# Fitting a Minibinder to a YcxB-like Protein

The starting design is an 81-residue minibinder that lays its third strand along its target, a YcxB-like protein domain-containing protein from Bacillaceae, while two binder helices rest against a helical stretch nearby. All structures and binding effects here are computed predictions, with no experimental measurement behind them.

Target sequence: MRNSGGYGLDIKNVYYKEIVPSVDKTRQYFIACSDVDWNDGKGLREKVIYILVIRNGQLKYYPAHILPGDIDEVFAAVNRLKVKALS

Starting binder: MSFFKFDEKNYSEIPKYFEDKDGKAGFAVGKYKGETSIAFIVPLSAIPTMIEMLREALKKEPDNLSDEEKELIRKLIKALA

Computed backbone of the complex, before any changes:
């Protein structure tokens, strides 16, 4: 998947993902483990864990703005993905 | 073009943390327009190194991190350790 704006991130293979809704329902957090290509000529980086945001059904390809009340649930999802990816 | 370079122009406070020497992966924490902002794109293999670096940073008690940012870093370490 490409369309990272100024970030150059290209998501290739999604191994694991979780979608965590925000408490105030204004956004969803997309937490995933994927292979990624930064389009820097160095090829794929394998099994990268990252946090993006979904707004109005659209995945935004920039760093997540995580609301304070959502941090614990988002980090719990990151840990679950790490555990799955290591197994 | 650097994806994960922290850019002071986009943040109201300077986030502090590492950019992977070998690539574009990184972690940054700070505030952007008054909201907590996290850049988290980290290879699985780099997580142990990131934890070690974050623990070292907290031990130095840096003046450039707010109490909120330090607590966020502590929560991240706990989740990833």
């Amino acid at each position: 998947m490409r369309n990272s704006g100024g970030y150059g991130l290209d998501i290739k293979n999604v191994y694991y993902k979780e979608i965590v809704p925000s408490v105030d329902k204004t956004r969803q957090y997309f937490i995933a483990c994927s292979d990624v290509d930064w389009n820097d000529g160095k090829g794929l980086r394998e099994k990268v864990i990252y946090i993006l945001v979904i707004r109005n059904g659209q995945l935004k390809y920039y760093p997540a703005h995580i609301l304070p009340g959502d941090i614990d649930e988002v980090f719990a999802a990151v840990n679950r993905l790490k555990v799955k990816a290591l197994s | 073009m650097s994806f994960f370079k922290f850019d002071e122009k986009n943040y109201s406070e300077i986030p502090k943390y590492f950019e992977d020497k070998d690539g574009k992966a990184g972690f940054a924490v700070g505030k952007y327009k008054g909201e907590t902002s996290i850049a988290f794109i980290v290879p699985l293999s780099a997580i142990p190194t990131m934890i070690e670096m974050l623990r070292e940073a907290l031990k130095k008690e840096p003046d450039n991190l707010s109490d909120e940012e330090k607590e966020l870093i502590r929560k991240l370490i706990k989740a990833l350790a």

On binder strand 3, I38, F40 and V42 form backbone hydrogen bonds with target A64, I51 and I49, respectively. Helix 1 brings binder L44 and I47 against target K82, and helix 2 covers target F75.

Each round makes a mutation in the incumbent, the best design so far. Target residues are always labelled as such, and all others belong to the binder.

## The end of helix 2 and the middle of strand 3

Q: If the L80→A variant were built, would it beat the starting design at binding the target?

A: Probably not; it is predicted to fall short. L80, at the end of helix 2, has a backbone hydrogen bond to target K82. Alanine touches target F75 instead, and the binder shifts, losing the bond between F40 and target I51. Since alanine has the same backbone, leucine's side chain may help position the helix.

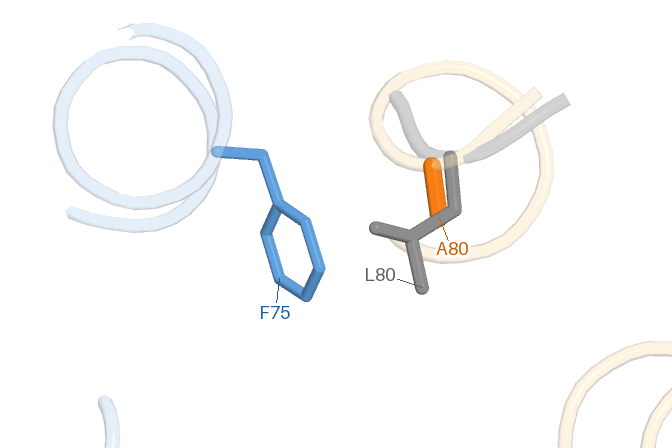
L80→A near target F75, with the old binder laid onto the new pose, the old side chain gray, the new one orange and target residues blue. Here and below, any dashes link polar atoms that lie close in one sampled model; a bond that most other predictions lack is treated as absent in the text.

Q: Does L80→I make the binder hold the target less or more avidly?

A: Far less avidly, by prediction. Isoleucine also meets target F75, and the binder moves, with F40 and V42 both losing their backbone bonds. Isoleucine matches leucine in size but branches closer to the backbone, so shape seems to matter.

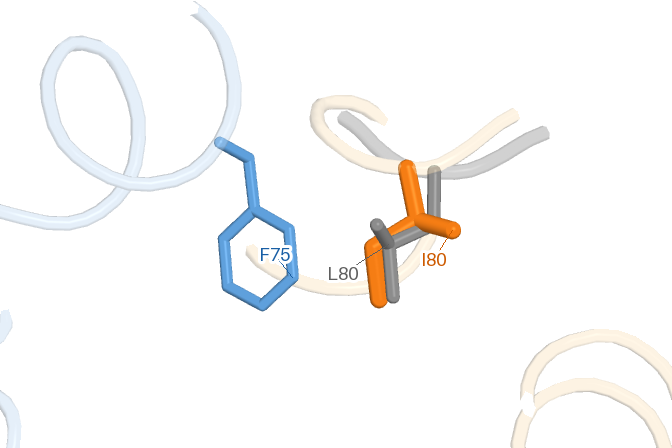
L80→I beside target F75, with the old binder laid onto the new pose.

Q: Is the F40→V variant a weaker or stronger partner for the target?

A: Weaker, the prediction suggests. F40 nestles against target I49, I51 and V78, whereas valine only grazes target I51 and F75. It is probably too short to fill this hydrophobic patch.

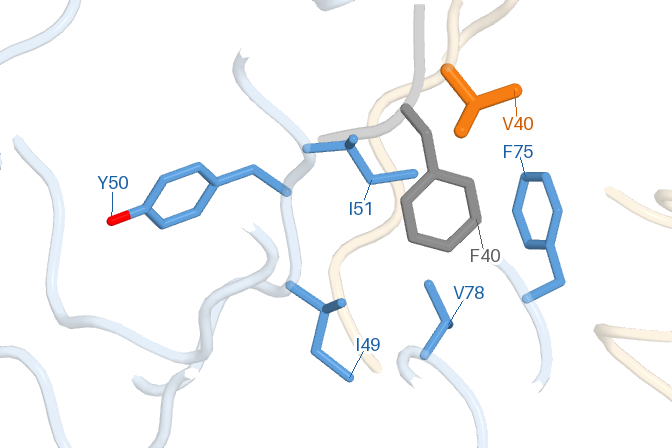
F40→V among target I49, Y50, I51, F75 and V78.

Q: Would a binder carrying L80→Y outdo the incumbent?

A: Probably not; it is expected to fall far short. Where leucine's backbone bonds to target K82, the tyrosine variant cannot be placed reliably at all. The large ring may be hard to accommodate, but there are no dependable contacts to confirm that.

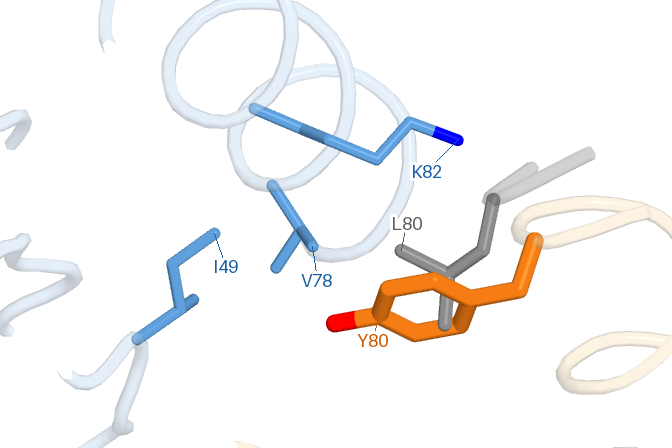
L80→Y with target I49, V78 and K82.

Q: With V42→F, is binding less or more avid?

A: Much less avid, as modelled. V42 pairs its backbone with target I49. Phenylalanine instead reaches target I51 and F75 in a shifted pose that costs F40 and L44 their backbone bonds. The ring seems to find hydrophobic company at the expense of strand alignment.

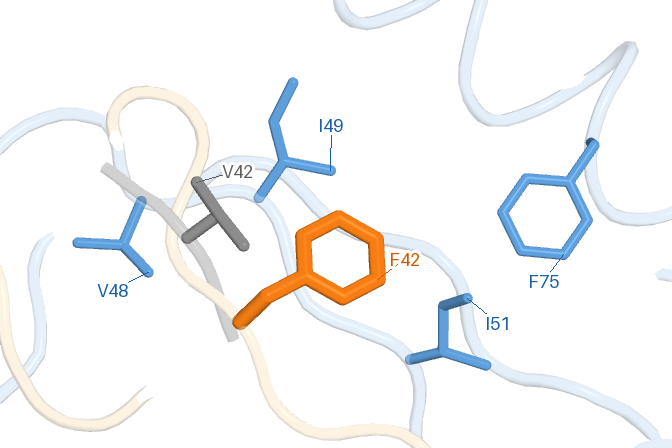
V42→F with target V48, I49, I51 and F75.

## A contact loop and the two helices

Q: Does K24→P make a weaker or stronger partner?

A: Weaker, according to the computation. Both lysine and proline touch target W38 from this loop, but the binder shifts, and strand 3 loses contacts with target Y50, I51 and P63. Proline's constrained backbone may reshape the loop enough to disturb the strand.

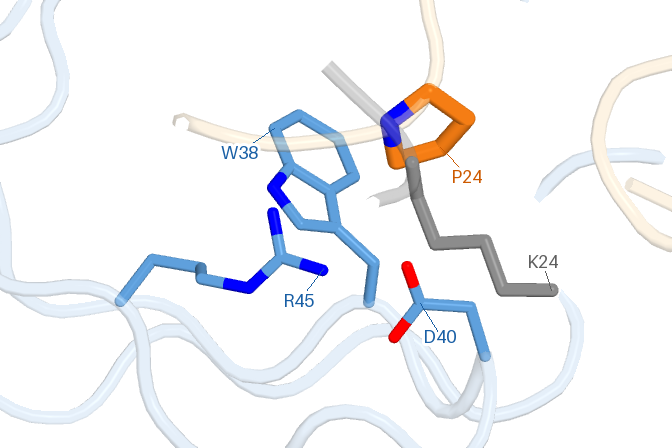
K24→P near target W38, D40 and R45.

Q: Suppose the L80→E variant were made: would it bind better than the incumbent?

A: Probably not; the prediction puts it behind. Glutamate replaces the backbone bond to target K82 with a salt bridge, but the binder moves and F40 and L44 lose their backbone bonds. Matching a nearby charge apparently cannot make up for leucine's fit.

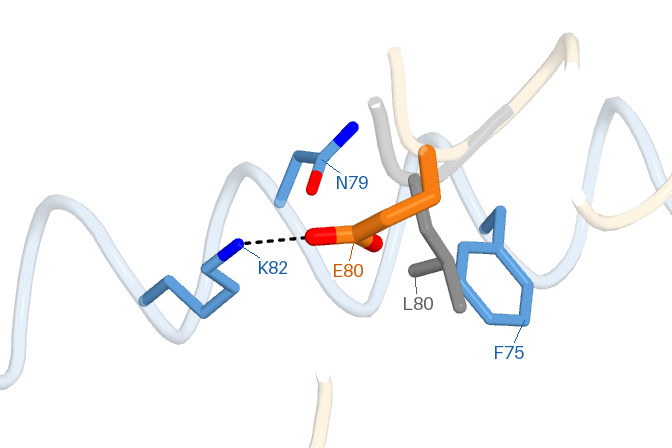
L80→E with target F75, N79 and K82, the old binder laid onto the new pose.

Q: Is the target bound less or more avidly after L44→Y?

A: Far less avidly, in the prediction. L44 bonds to the backbone of target K47 and tucks among target K47, K82, A85 and L86. With tyrosine, no trustworthy arrangement emerges, so crowding by the ring is plausible but unconfirmed.

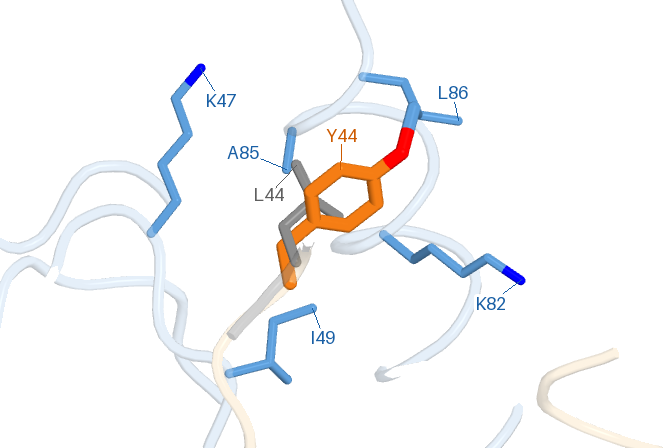
L44→Y among target K47, I49, K82, A85 and L86.

Q: Is the binder a weaker or stronger partner with I47→K?

A: Much weaker, by prediction. I47, on helix 1, leans against target K82, while the lysine variant's placement is uncertain. Trading a hydrophobic side chain for a positive charge beside another lysine may both spoil packing and cause repulsion.

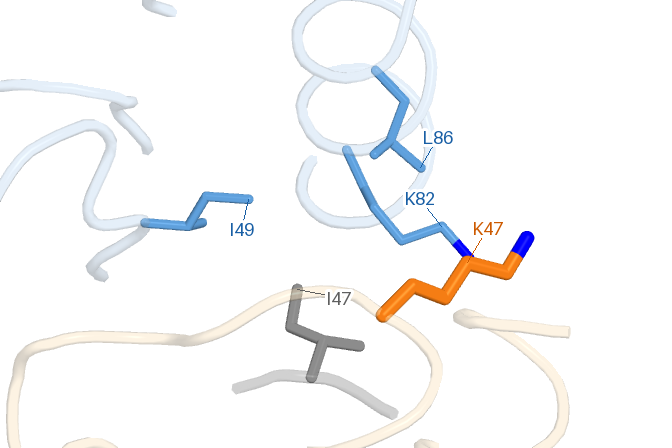
I47→K laid onto the earlier design's pose, with target I49, K82 and L86.

## The N-terminal loop and strand 3

Q: If built, would the D7→P variant beat the incumbent?

A: Most likely, yes; it is predicted to bind better and becomes the incumbent. Neither aspartate nor proline keeps a lasting contact with the target, although L44 gains one with target I49. Proline may steady the loop, but the contacts alone do not explain the gain.

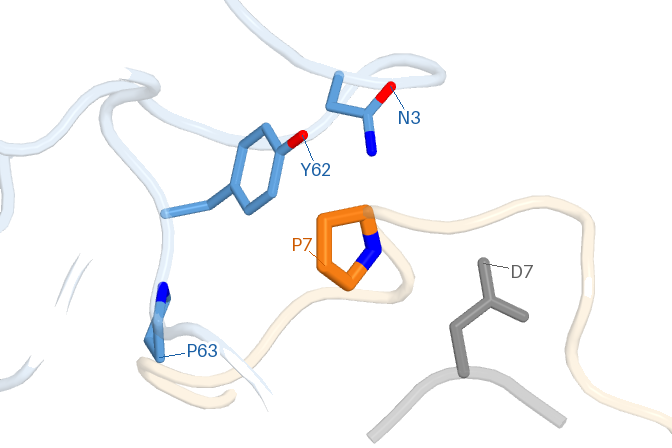
D7→P with target N3, Y62 and P63, the old binder laid onto the new pose.

Q: With P7 carried forward, does A39→Q give less or more avid binding?

A: About equally avid, as computed. In this incumbent, A39 has no consistent target partner. Glutamine reaches target P63 and the pose changes, suggesting that a longer side chain is tolerated without adding much. Alanine stays.

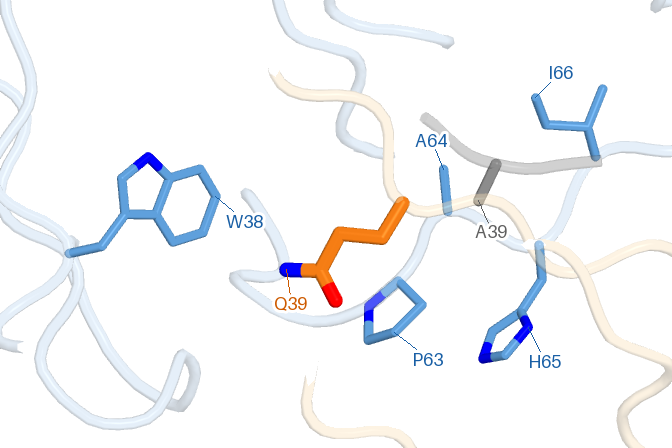
A39→Q near target W38, P63, A64, H65 and I66.

## The hydrophobic face

Q: Is the K75→I variant a weaker or stronger partner?

A: Apparently neither; the predictions are about level, and lysine stays. K75 forms a salt bridge with target D72 and lies against target F75. Isoleucine gives up the bridge and touches target I71 and F75. The extra hydrophobic contact, along with new loop hydrogen bonds, may offset the loss.

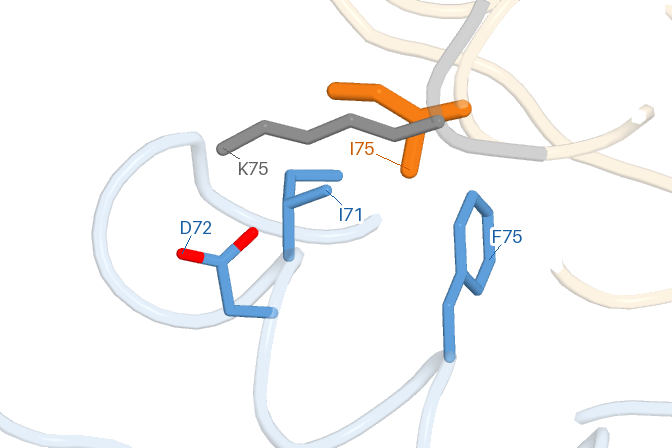
K75→I beside target I71, D72 and F75.

Q: Would F40→R put the binder ahead of the incumbent?

A: Probably not; predicted binding falls far behind. Phenylalanine's contacts with target I49, I51 and V78 give way to one with target P63, and S37 loses its hydrogen bond to target H65. Burying a charge is costly, which likely keeps arginine out of the hydrophobic patch.

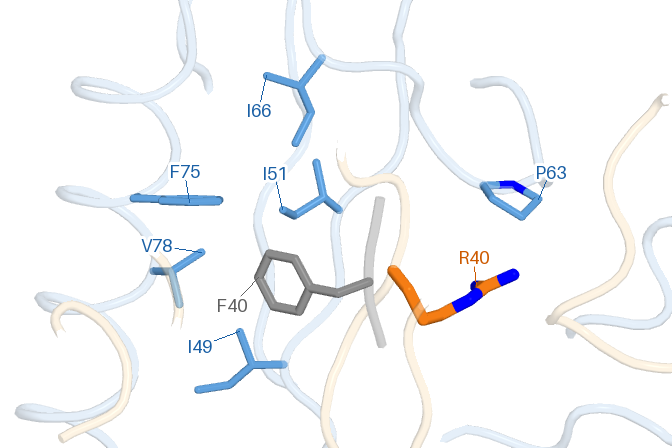
F40→R with target I49, I51, P63 and V78.

Q: Does the L76→Y variant bind less or more avidly?

A: Far less avidly, the modelling says. L76 rests on target F75. Tyrosine keeps that contact and adds target I71, but the binder is displaced. The larger ring probably wedges helix 2 out of position, so touching more residues need not mean fitting better.

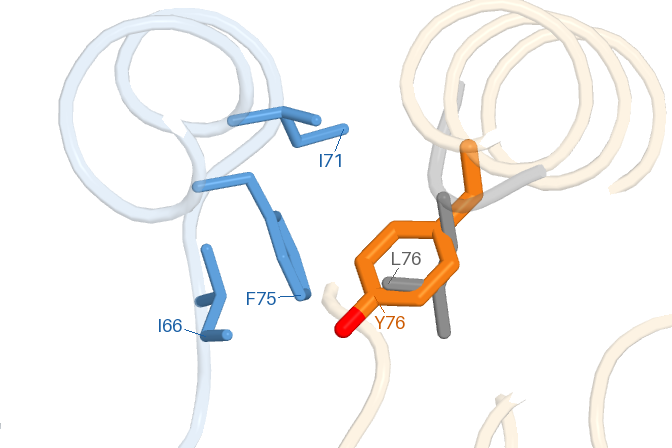
L76→Y with target I66, I71 and F75, the old binder laid onto the new pose.

Q: Does L44→F yield a weaker or stronger partner?

A: A much weaker one is predicted. Phenylalanine touches target I49 and K82 in an altered pose, giving up leucine's backbone bond to target K47 and its contacts with target A85 and L86. Since tyrosine also fares badly, ring bulk is a likelier problem than the hydroxyl.

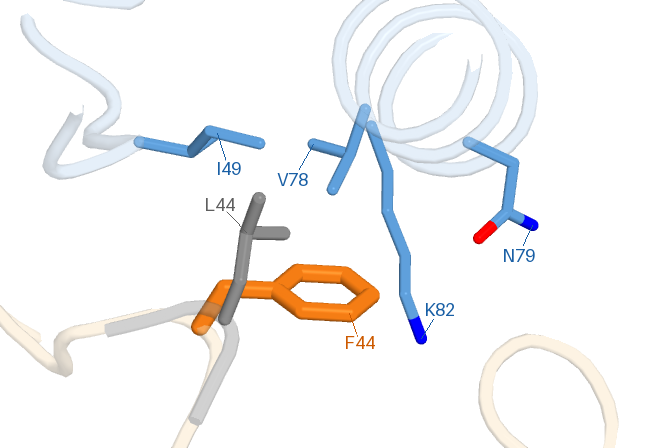
L44→F with target I49, V78, N79 and K82, the old binder laid onto the new pose.

## The binder's early loops and the target's N-terminus

Q: Assuming the Y11→F variant were built, would it beat the incumbent?

A: Probably not; they are predicted to be about even, and tyrosine stays. Y11 only brushes target H65, and phenylalanine holds no regular contact. Contacts elsewhere come and go, but the hydroxyl seems to matter little.

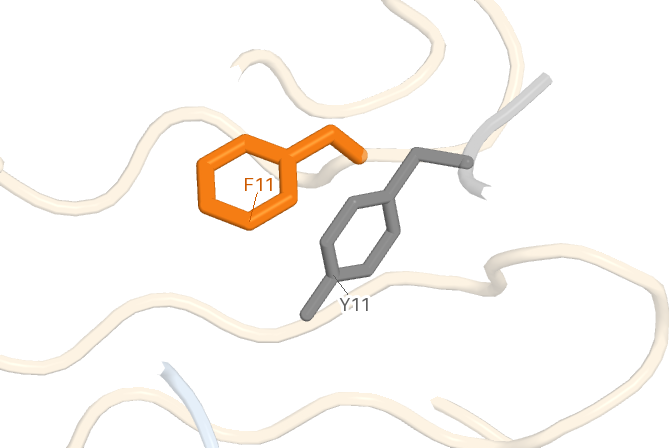
Y11→F with the old binder laid onto the new pose and no target residue close enough to draw.

Q: Is binding less or more avid with K5→Y?

A: More avid, by prediction, and Y5 joins P7 in the incumbent. Lysine has no stable contact, whereas tyrosine lies against target G5, where the lack of a side chain may let a flat ring approach the backbone. D22 also gains a salt bridge to target R45, and K24 a backbone hydrogen bond to target W38. Some contacts at L44 and the binder's C-terminus disappear, so the benefit may reflect a wider adjustment.

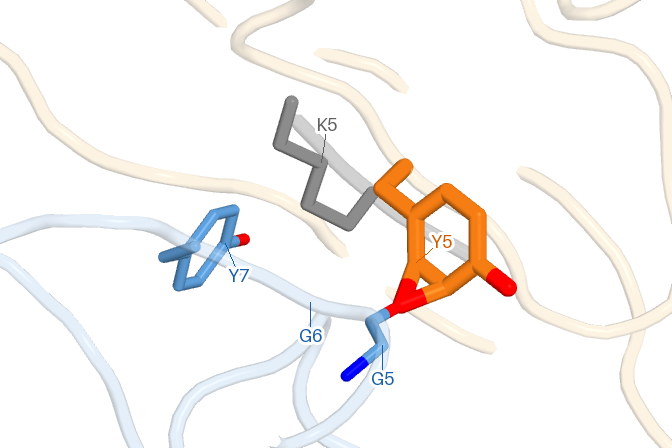
K5→Y beside target G5, G6 and Y7.

Q: Is the I41→V variant a weaker or stronger partner?

A: Weaker, as modelled. I41 spans target Y7, W38 and Y50, but valine, one methyl group smaller, keeps only target Y50. The Y5 contact and the new D22 and K24 bonds also vanish, suggesting that isoleucine helps organize this side of the interface.

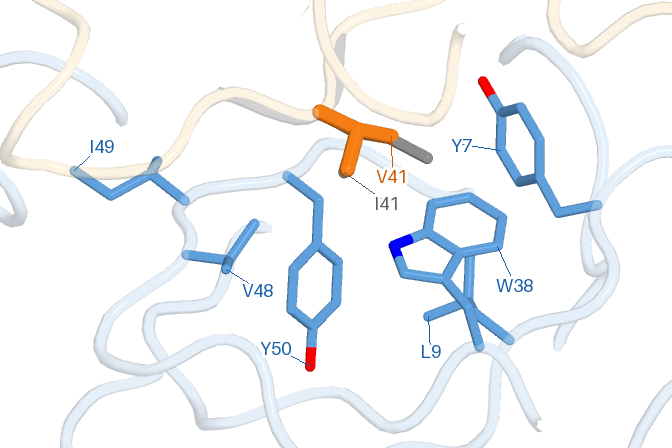
I41→V among target Y7, L9, W38, V48, I49 and Y50.

## What this target wants

The best design overall carries D7→P and K5→Y, and is predicted to bind far better than the start.

Final binder: MSFFYFPEKNYSEIPKYFEDKDGKAGFAVGKYKGETSIAFIVPLSAIPTMIEMLREALKKEPDNLSDEEKELIRKLIKALA

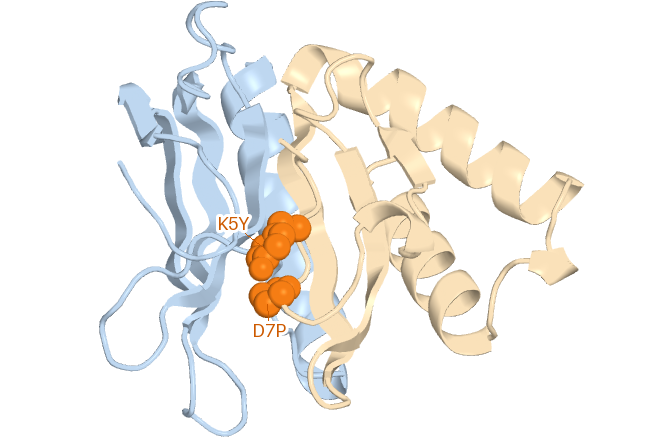
The final complex, with the target pale blue, the binder pale orange and the changed side chains, Y5 and P7, as orange spheres.

The predictions favor keeping strand 3 paired with the target, with each side chain sized to its site. That means a large hydrophobic F40 against target I49, I51 and V78, an I41 long enough to reach target Y7 and W38, and a compact V42. On the helices, they favor aliphatic residues: L44, I47, L76 and L80, where leucine beats every alternative tried.

The predicted gains come from the N-terminal loop, with tyrosine at 5 and proline at 7, while positions 11, 39 and 75 tolerate the substitutions tried. The predictions argue against aromatic rings at 42, 44, 76 and 80, the charges tried at 40, 47 and 80, smaller side chains at 40, 41 and 80, and proline at 24. Above all, they favor preserving the existing backbone pairing over a new contact that pulls it out of line.